# Fitting an antibody to a charged helical surface

How can an antibody grip a surface crowded with both positive and negative charges? That is the problem at this site on a BAR domain-containing protein from a Deltaproteobacteria bacterium. Its helices and loops mix lysine and arginine with glutamate, so a side chain attracted to one residue may be repelled by the next.

Target sequence: MSERMKMLKEVAICADKFPKKTESLGGIATEAFGNKHKAQIKSLENIANTALKVSDVLDYIKRQTGKSEQDKRWKSKQLGERLLNEIREHLKKDRDTVCKRLNITAEENHLEVYLLLIREFVRQVVIHYEYEISKL

Starting antibody Fv: VH: EVKLVESGGGLVKPGGSLKLSCTASGITFKNYASSWVRQIPEKRLEWVASITGEDETYYPDSVKGRFTISRDNVRNILYLQMSSLRSEDTALYYCARSALLLYWGQGTLVTVSS VL: DIVMTQAAFSNPVTLGTSASISCRSTKSLDGGGLKDFFYWYLQKPGQSPQLLIYQGSSRASGVPDRFSSSGSGTDFTLRISRVEAEDVGVYYCAQSEGFSVTFGGGTKLEIK

A model of the two together, with the target as the first chain:
């Protein structure tokens, strides 16, 4: 098994544990965005898929959450802050776990594991959002 | 088919306690927000408790400290533990699933009277 | 806290005509996307409440297009064109803010 295949397998193992958080956040996103504002959560997914650094994802969430009088949807039930906390705290710990298990020491490979985890986490949030919105 | 069924209502004296249950089929409580809403017969609806998918709980001031919402994910049951009951707690109690209150049960009647 | 106010009764309507149900909030919903957290529920006789309108104006699944919601500021209206017998019941507006939900007192729709 290639080194990249081992990395992807370990990321997938971590991702199997995401549903508690991603189902909850998908429900919160359904309430915040409904059918009218799908573009905002879809934009997060697109950014996660194309980001070359973690700050691209974090900065998008911060910008959306920081919009004040016009749009409090990302503040609804602390959606934005919850997403930031998951990325900065829990997915960072998952990255460290994967990297330790695979004896990965190079910084660029730590970044790649982290971005893979973020992409999978955001993908699951969006899937659960779409599933919940389909019931409405 | 989604079905929510409340139970455990009844007559209780002021100061007493009662534990309501809500069973669900066709839908799970695990990882999702759920709420209890009460209705004074033929009058207004009042939200009384919510639990998030991450087990955080929220209550209005009218019941805070007296009511506790909880969830058994294995048995798929939502609970409302009520204590220090007052006459103004007399109502039909509904469980509802989702933050949009999309699914509702039929309600269970709680009567608080001497 | 936001208080939602409704008249207890609508004017009785003839089947096939339009009805309007009003809801007034103590706080303007124009700012902060608060209109996205405004809802309508219907409670038919002997039944539990059911969601009609979410996100201010989006119809829930299975709700006919003769139901519509509009409004701004503190004043909101549910309109029902071509009222049918099955529309009888009590209509509740609701507003959520965080995890709190506040319901209006309900308006009973009556048929002549």
């Amino acid at each position: 098994m290639s080194e990249r295949m081992k990395m992807l397998k370990e990321v997938a193992i971590c991702a199997d544990k995401f549903p508690k958080k991603t189902e909850s956040l998908g429900g919160i996103a359904t309430e915040a965005f409904g059918n009218k504002h799908k573009a905002q959560i879809k934009s997060l997914e697109n950014i996660a898929n194309t980001a070359l650094k973690v700050s691209d994802v974090l900065d998008y969430i911060k910008r959306q959450t920081g919009k004040s009088e016009q749009d409090k949807r990302w503040k609804s039930k602390q959606l934005g802050e919850r997403l930031l906390n998951e990325i900065r705290e829990h997915l960072k710990k998952d990255r460290d776990t994967v990297c330790k298990r695979l004896n990965i020491t190079a910084e660029e490979n730590h970044l790649e594991v982290y971005l893979l985890l973020i992409r999978e986490f955001v993908r699951q949030v969006v899937i659960h959002y779409e599933y919940e919105i389909s019931k409405l | 088919e989604v079905k929510l069924v409340e139970s455990g209502g009844g007559l209780v004296k002021p100061g007493g306690s009662l534990k309501l249950s809500c069973t669900a089929s066709g839908i799970t409580f695990k990882n999702y927000a759920s709420s209890w809403v009460r209705q004074i017969p033929e009058k207004r609806l009042e939200w009384v408790a919510s639990i998030t998918g991450e087990d955080e709980t929220y209550y209005p001031d009218s019941v805070k400290g007296r009511f506790t919402i909880s969830r058994d994910n294995v048995r798929n049951i939502l609970y409302l533990q009520m204590s220090s009951l007052r006459s103004e707690d007399t109502a039909l109690y509904y469980c509802a699933r989702s933050a949009l209150l999309l699914y509702w049960g039929q309600g269970t009647l709680v009567t608080v009277s001497s | 806290d936001i208080v939602m106010t409704q008249a207890a009764f609508s004017n009785p309507v003839t089947l096939g005509t339009s009805a309007s149900i009003s809801c007034r909030s103590t706080k303007s919903l124009d700012g902060g996307g608060l209109k996205d957290f405004f809802y309508w529920y219907l409670q038919k006789p002997g039944q539990s409440p059911q969601l009609l309108i979410y996100q201010g104006s989006s119809r829930a699944s299975g709700v006919p297009d003769r139901f519509s919601s509009s409004g701004s500021g503190t004043d909101f209206t549910l309109r029902i064109s071509r009222v049918e017998a099955e529309d009888v019941g009590v209509y509740y507006c609701a507003q959520s803010e965080g995890f709190s939900v506040t319901f209006g007192g309900g308006t009973k729709l009556e048929i002549k």

All structures and binding changes here come from a computational model's assessment of predicted interfaces, not from measurement. H: and L: mark the antibody's heavy and light chains, and unprefixed residues belong to the target. Numbering is sequential along each chain. Each round mutates the current lead, the best design so far, and is compared with it.

## CDR-H3 and the light-chain loops

Round 1. H:A99 rests against E31, and L:A60 grazes L136. Will the model have the target bound less tightly after H:A99N + L:A60V?

Result: No, predicted binding is tighter, and both mutations are kept. H:N99 still touches E31 and adds hydrogen bonds to K77 and the G27 backbone, while L:V60 only grazes L136. An amide plausibly suits this polar spot, though neither mutation is tested alone.

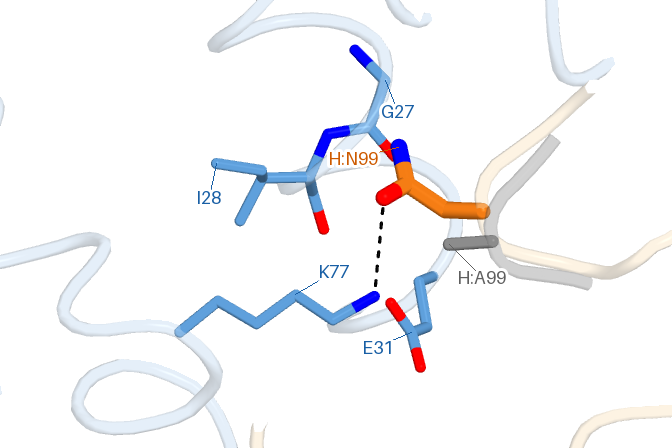
H:A99N beside G27, E31 and K77, with the old side chain gray, the new one orange and target residues blue. In every panel, a dashed line is a polar contact in that particular model; the discussion ignores those that don't recur across predictions.

Round 2. L:G32 shares a backbone hydrogen bond with K72. Predict the direction in which L:G32F shifts affinity.

Result: Neither direction; expected affinity is about unchanged, and the current lead stands. The ring lies against S68, E69 and K72, and the backbone bond survives. Hydrophobic contact with such a polar loop may be worth little.

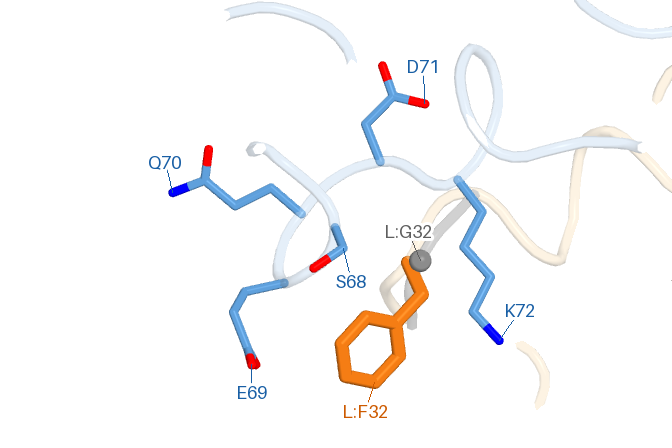
L:G32F alongside the target stretch from S68 to K72.

Round 3. H:R97 forms a salt bridge with E132 but sits near the like-charged K135. True or false: H:R97G would boost predicted affinity.

Result: False; it falls sharply. Glycine makes no lasting contact. H:Y32 gains a hydrogen bond to E132, but heavy-chain contacts with K20, K21 and E23 are lost. The arginine probably helps position the neighboring loops as well as pairing with E132.

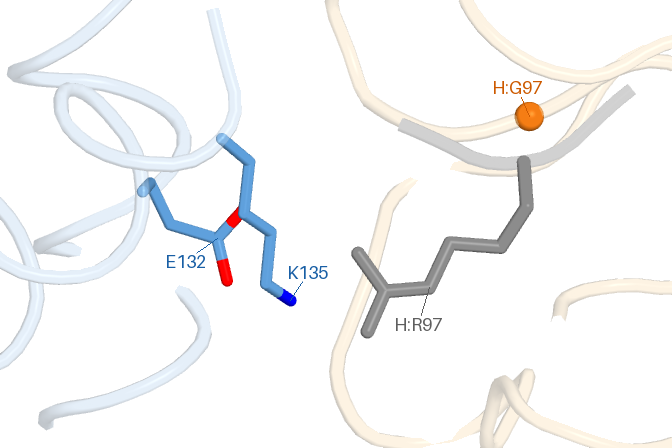
H:R97G near E132 and K135.

Round 4. L:R59 brushes L136, and L:G98 brushes K77. In which direction does L:R59Y + L:G98L push modelled binding?

Result: Downward. Both new residues remain marginal. Elsewhere, hydrogen bonds form to E132 and the E31 backbone, while those to H37, F33 and K36 break. These indirect shifts do not reveal which mutation is responsible.

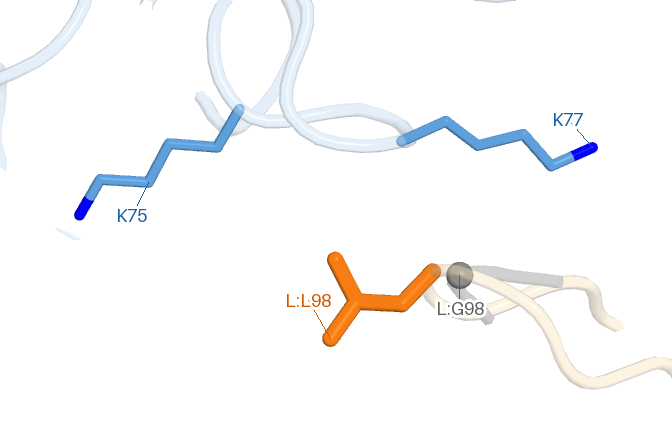
L:G98L near K75 and K77.

## The charged helices and the loops around K77

Round 5. H:E56 pairs with R82, and L:Y39 hydrogen-bonds to E31. How is predicted binding affected by H:E56D + L:Y39H?

Result: Negatively. The shorter acid still reaches R82, but L:H39 has no consistent partner. Losing the bond to E31 is a plausible cause, although the paired change leaves this open.

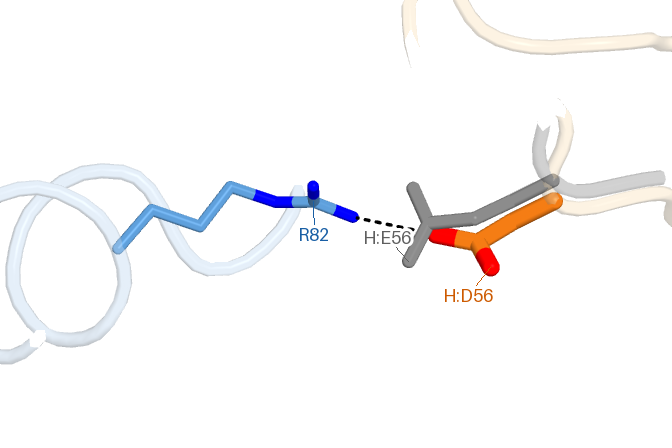
H:E56D next to R82.

Round 6. L:F99 lies against K77. Will the target be bound less tightly in the model after L:F99W?

Result: No, it is predicted to be bound more tightly, and this becomes the current lead. Tryptophan keeps K77 and also reaches I28. Its larger ring probably covers more of the scarce nonpolar surface, including the lysine's hydrocarbon stem.

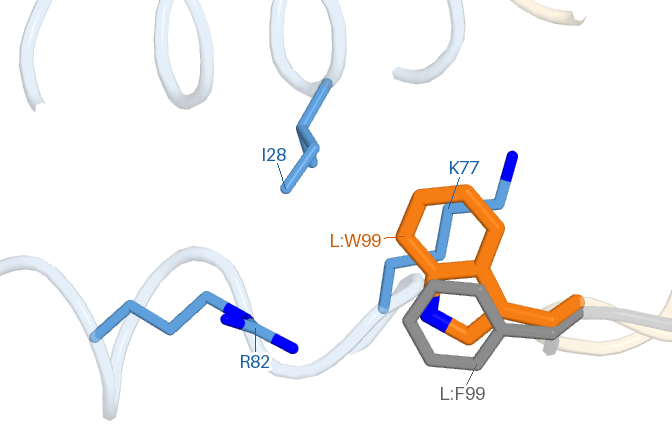
L:F99W with I28, K77 and R82.

Round 7. H:D55 forms a salt bridge with K20, and H:Y103 just reaches K135. Predict the direction in which H:D55P + H:Y103Q shifts affinity.

Result: Downward; computed affinity drops steeply. The model finds no reliable placement for the antibody, so new contacts cannot be read. Proline removes a charge and may distort CDR-H2, but either mutation could be at fault.

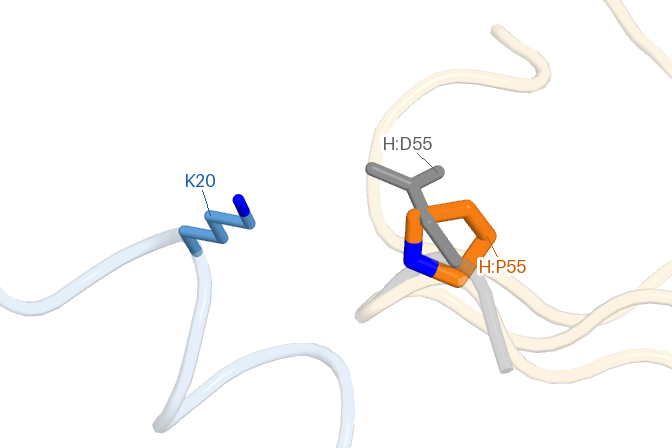
H:D55P shown with K20.

Round 8. H:A33 has no regular target partner, while the L:G32 backbone now bonds to E69, Q70 and K72. True or false: H:A33E + L:G32L would boost modelled affinity.

Result: True, it goes up, and both mutations carry forward. H:E33 forms a salt bridge with K77 despite lying near E31. L:L32 keeps a backbone bond to K72, and L:G33 picks up E69. Meanwhile L:W99 loses I28, and L:Y39 loses its bond to E31. The new charge pair may drive the gain, but its effect is not isolated.

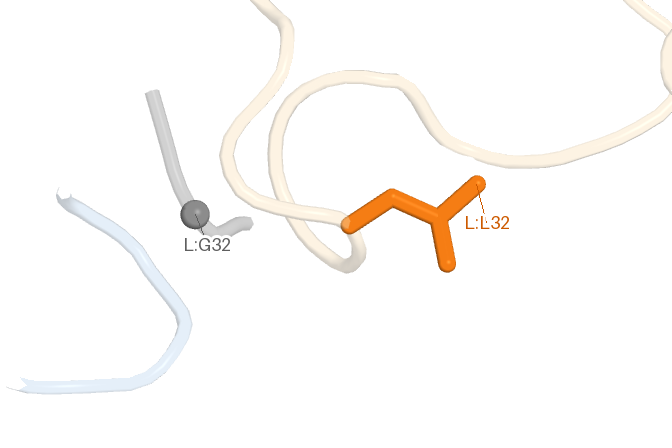
L:G32L with the old binder laid onto the new pose and no target residue close enough to draw.

Round 9. H:G53 skims K20 and S24, while H:L102 nestles against K135 and L136. In which direction does H:G53R + H:L102I push predicted binding?

Result: Far downward. H:R53 touches K21, hydrogen-bonds to S24 and pairs with E86. However, H:I102 loses K135, and H:N31 and H:Y32 stop packing against E23. The bulky arginine may displace CDR-H1, or the branched isoleucine may fit poorly. Attractive new contacts need not repay what they disturb.

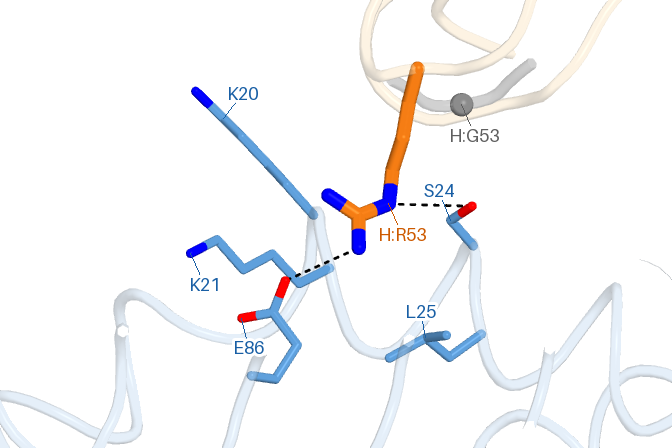
H:G53R among K20, K21, S24 and E86.

Round 10. L:F37 sits among E31, A32, R73 and S76, and L:R59 lightly touches L136. How is computed binding affected by L:F37K + L:R59A?

Result: Negatively. L:K37 trades broad packing for a salt bridge to E31 and a hydrogen bond to S76, and nearby bonds to K72 and H37 disappear. L:A59 stays peripheral. The ring may be the better filler here, though both rounds that replace L:R59 fare worse, so that residue could matter too.

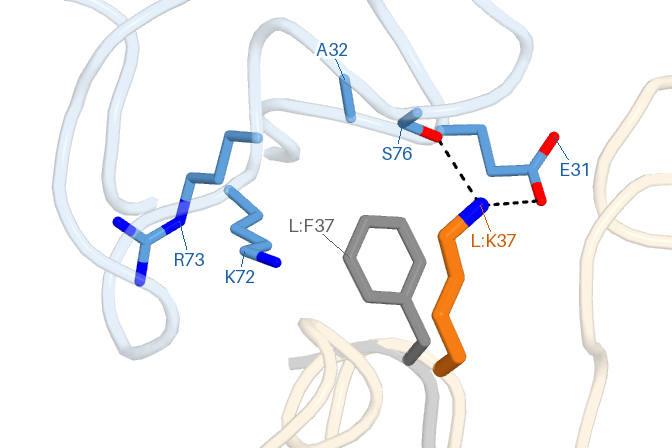
L:F37K with E31, A32, R73 and S76.

Round 11. H:Y32 leans on E23 and E132, and L:W99 on K77. Will the target be bound less tightly in the model after H:Y32K + L:W99F?

Result: No, predicted binding is about equally tight, so neither mutation is adopted. H:K32 forms salt bridges with both glutamates, and L:F99 retains K77. A gain might offset a loss, or tryptophan may matter less now that its I28 contact is gone.

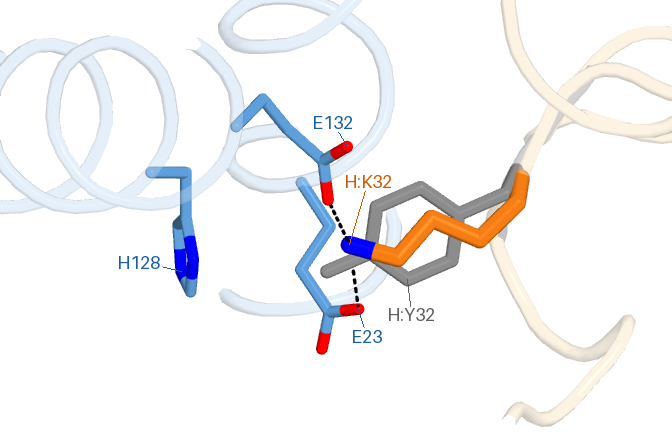
H:Y32K near E23, H128 and E132.

## The G34 loop, the C-terminus and their surroundings

Round 12. H:E54 pairs with K21 near the like-charged E86. L:Q55 touches G34 and makes backbone-mediated hydrogen bonds with E31, A32 and K36. Predict the direction in which H:E54D + L:Q55Y shifts affinity.

Result: Downward; affinity is expected to drop. H:D54 keeps K21. L:Y55 spreads along A32, F33, G34, K36 and H37 but retains only the A32 hydrogen bond, and L:D36 loses its links to H37 and R73. The ring may crowd a polar network, though the shortened acid could also contribute.

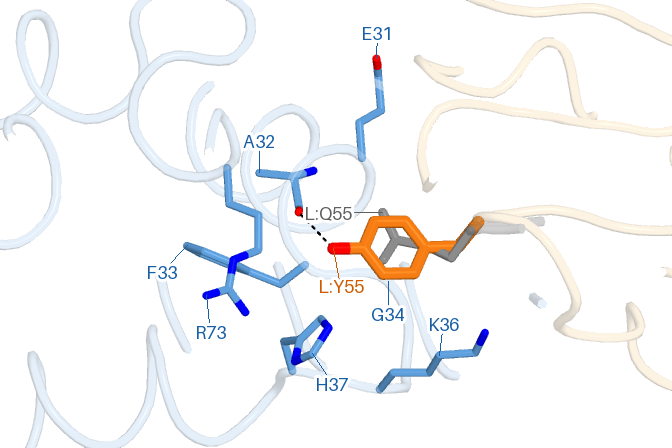
L:Q55Y beside A32, F33, G34, K36 and H37.

Round 13. H:L102 contacts K135 and L136, while L:Y39 now only skims E31. True or false: H:L102E + L:Y39R would boost predicted affinity.

Result: False; it plunges, and the antibody docks differently. H:E102 ends up by S68 and E69, with L:R39 near the like-charged R63. One or both new charges are probably hard to accommodate in the original arrangement.

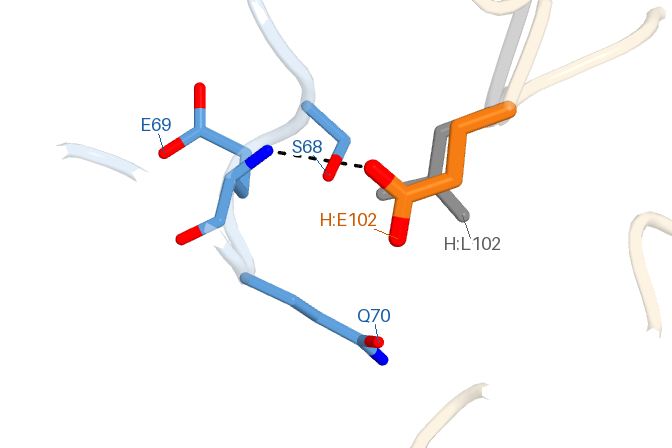
H:L102E with S68, E69 and Q70, the old binder laid onto the new pose.

Round 14. The framework residue L:Y54 hydrogen-bonds to N35 and touches L136, while L:S61 bonds backbone to backbone with L136. In which direction does L:Y54V + L:S61K push modelled binding?

Result: Nowhere; it stays roughly put, as does the current lead. L:V54 falls out of contact, while L:K61 keeps the L136 bond and adds one to the S134 backbone. That addition may compensate, or the tyrosine may contribute little.

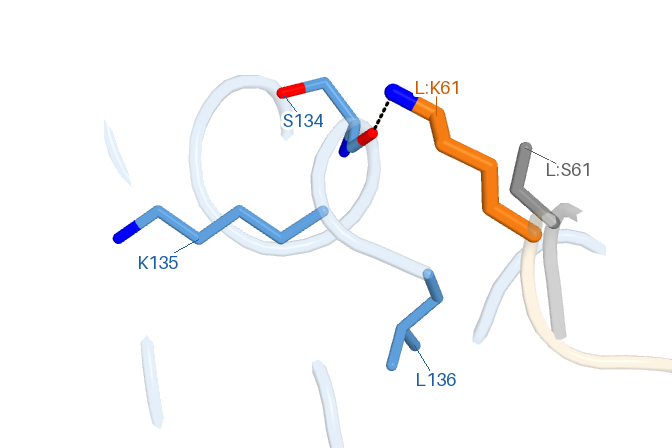
L:S61K by S134, K135 and L136.

Round 15. H:Y58 grazes R82, and L:Y54 engages N35 and L136. How is predicted binding affected by H:Y58F + L:Y54F?

Result: It isn't, really, and the current lead remains. H:F58 loses touch with the target. L:F54 lies against G34, N35 and L136, while L:S58 supplies a hydrogen bond to N35. Both tyrosine hydroxyls appear dispensable.

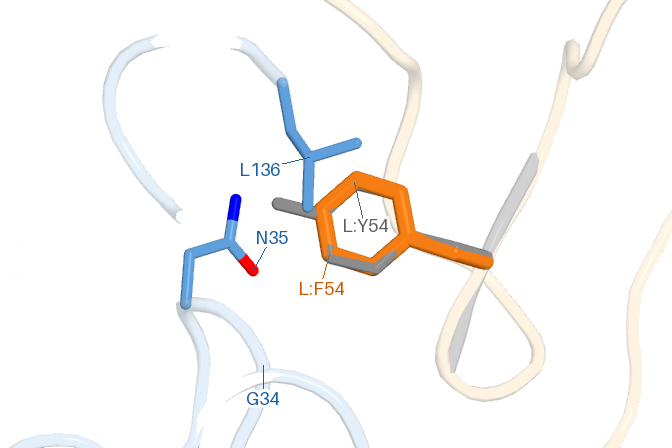
L:Y54F with G34, N35 and L136.

## CDR-L3 and K77

Round 16. L:W99 rests on K77. Will the model have the target bound less tightly after L:W99K?

Result: Yes, predicted binding is weaker. L:K99 holds no stable contact. It lacks the ring's flat surface, and its charge is probably unwelcome beside K77.

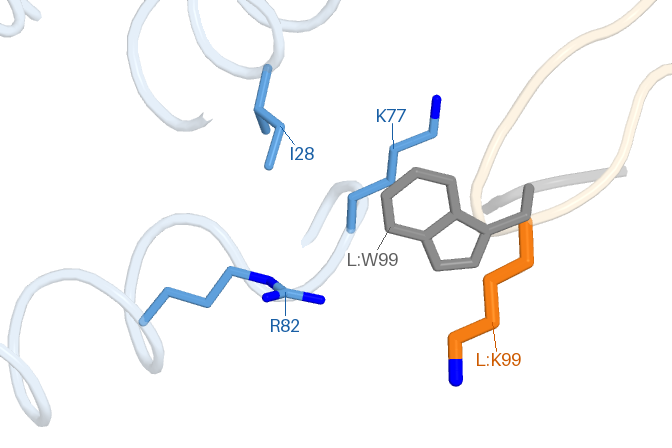
L:W99K with I28, K77 and R82.

## What this target wants

The best design comes from round 8 and combines H:A33E + H:A99N + L:G32L + L:A60V + L:F99W. It is predicted to bind far better than the start, with a confidently modelled interface.

Final sequences: VH: EVKLVESGGGLVKPGGSLKLSCTASGITFKNYESSWVRQIPEKRLEWVASITGEDETYYPDSVKGRFTISRDNVRNILYLQMSSLRSEDTALYYCARSNLLLYWGQGTLVTVSS VL: DIVMTQAAFSNPVTLGTSASISCRSTKSLDGLGLKDFFYWYLQKPGQSPQLLIYQGSSRVSGVPDRFSSSGSGTDFTLRISRVEAEDVGVYYCAQSEGWSVTFGGGTKLEIK

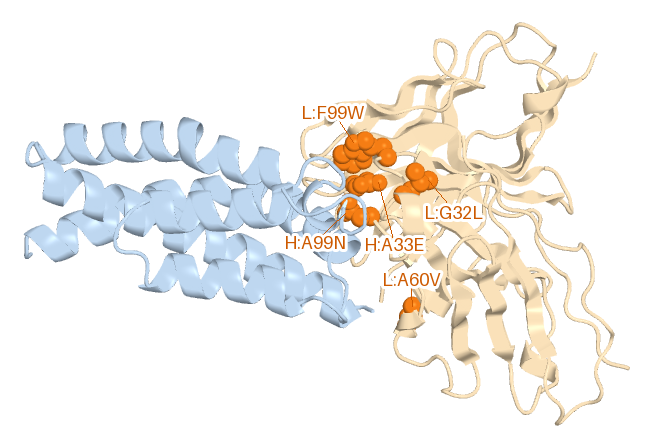
The whole final complex, with the target pale blue, the binder pale orange and side chains that differ from the start as orange spheres.

The predictions favor an aromatic ring at L:99 against K77, with tryptophan the only improvement shown by a lone mutation. Nearby they favor an acid at H:33 that pairs with K77 and a small amide at H:99 beside G27 and E31. These share credit with L:L32 and L:V60, respectively.

Around that center, the favored design matches charges: H:R97, whose removal alone is very costly, meets E132, while H:E54, H:E56 and L:D36 face K21, R82 and R73. H:L100 and H:L102 give L136 nonpolar cover, L:F37 lays a ring against A32 and S76, and L:Q55 offers an amide to exposed backbone. Several of these roles rest only on contacts or paired mutations. L:54 appears more tolerant.

The predictions argue against glycine at H:97 and lysine at L:99. Less certainly, they discourage bulk at H:53 or L:55, proline at H:55, and replacing H:L102, L:F37 or L:Y39. They favor side chains that fit the existing arrangement, since an extra salt bridge or packing contact does not by itself ensure better modelled binding.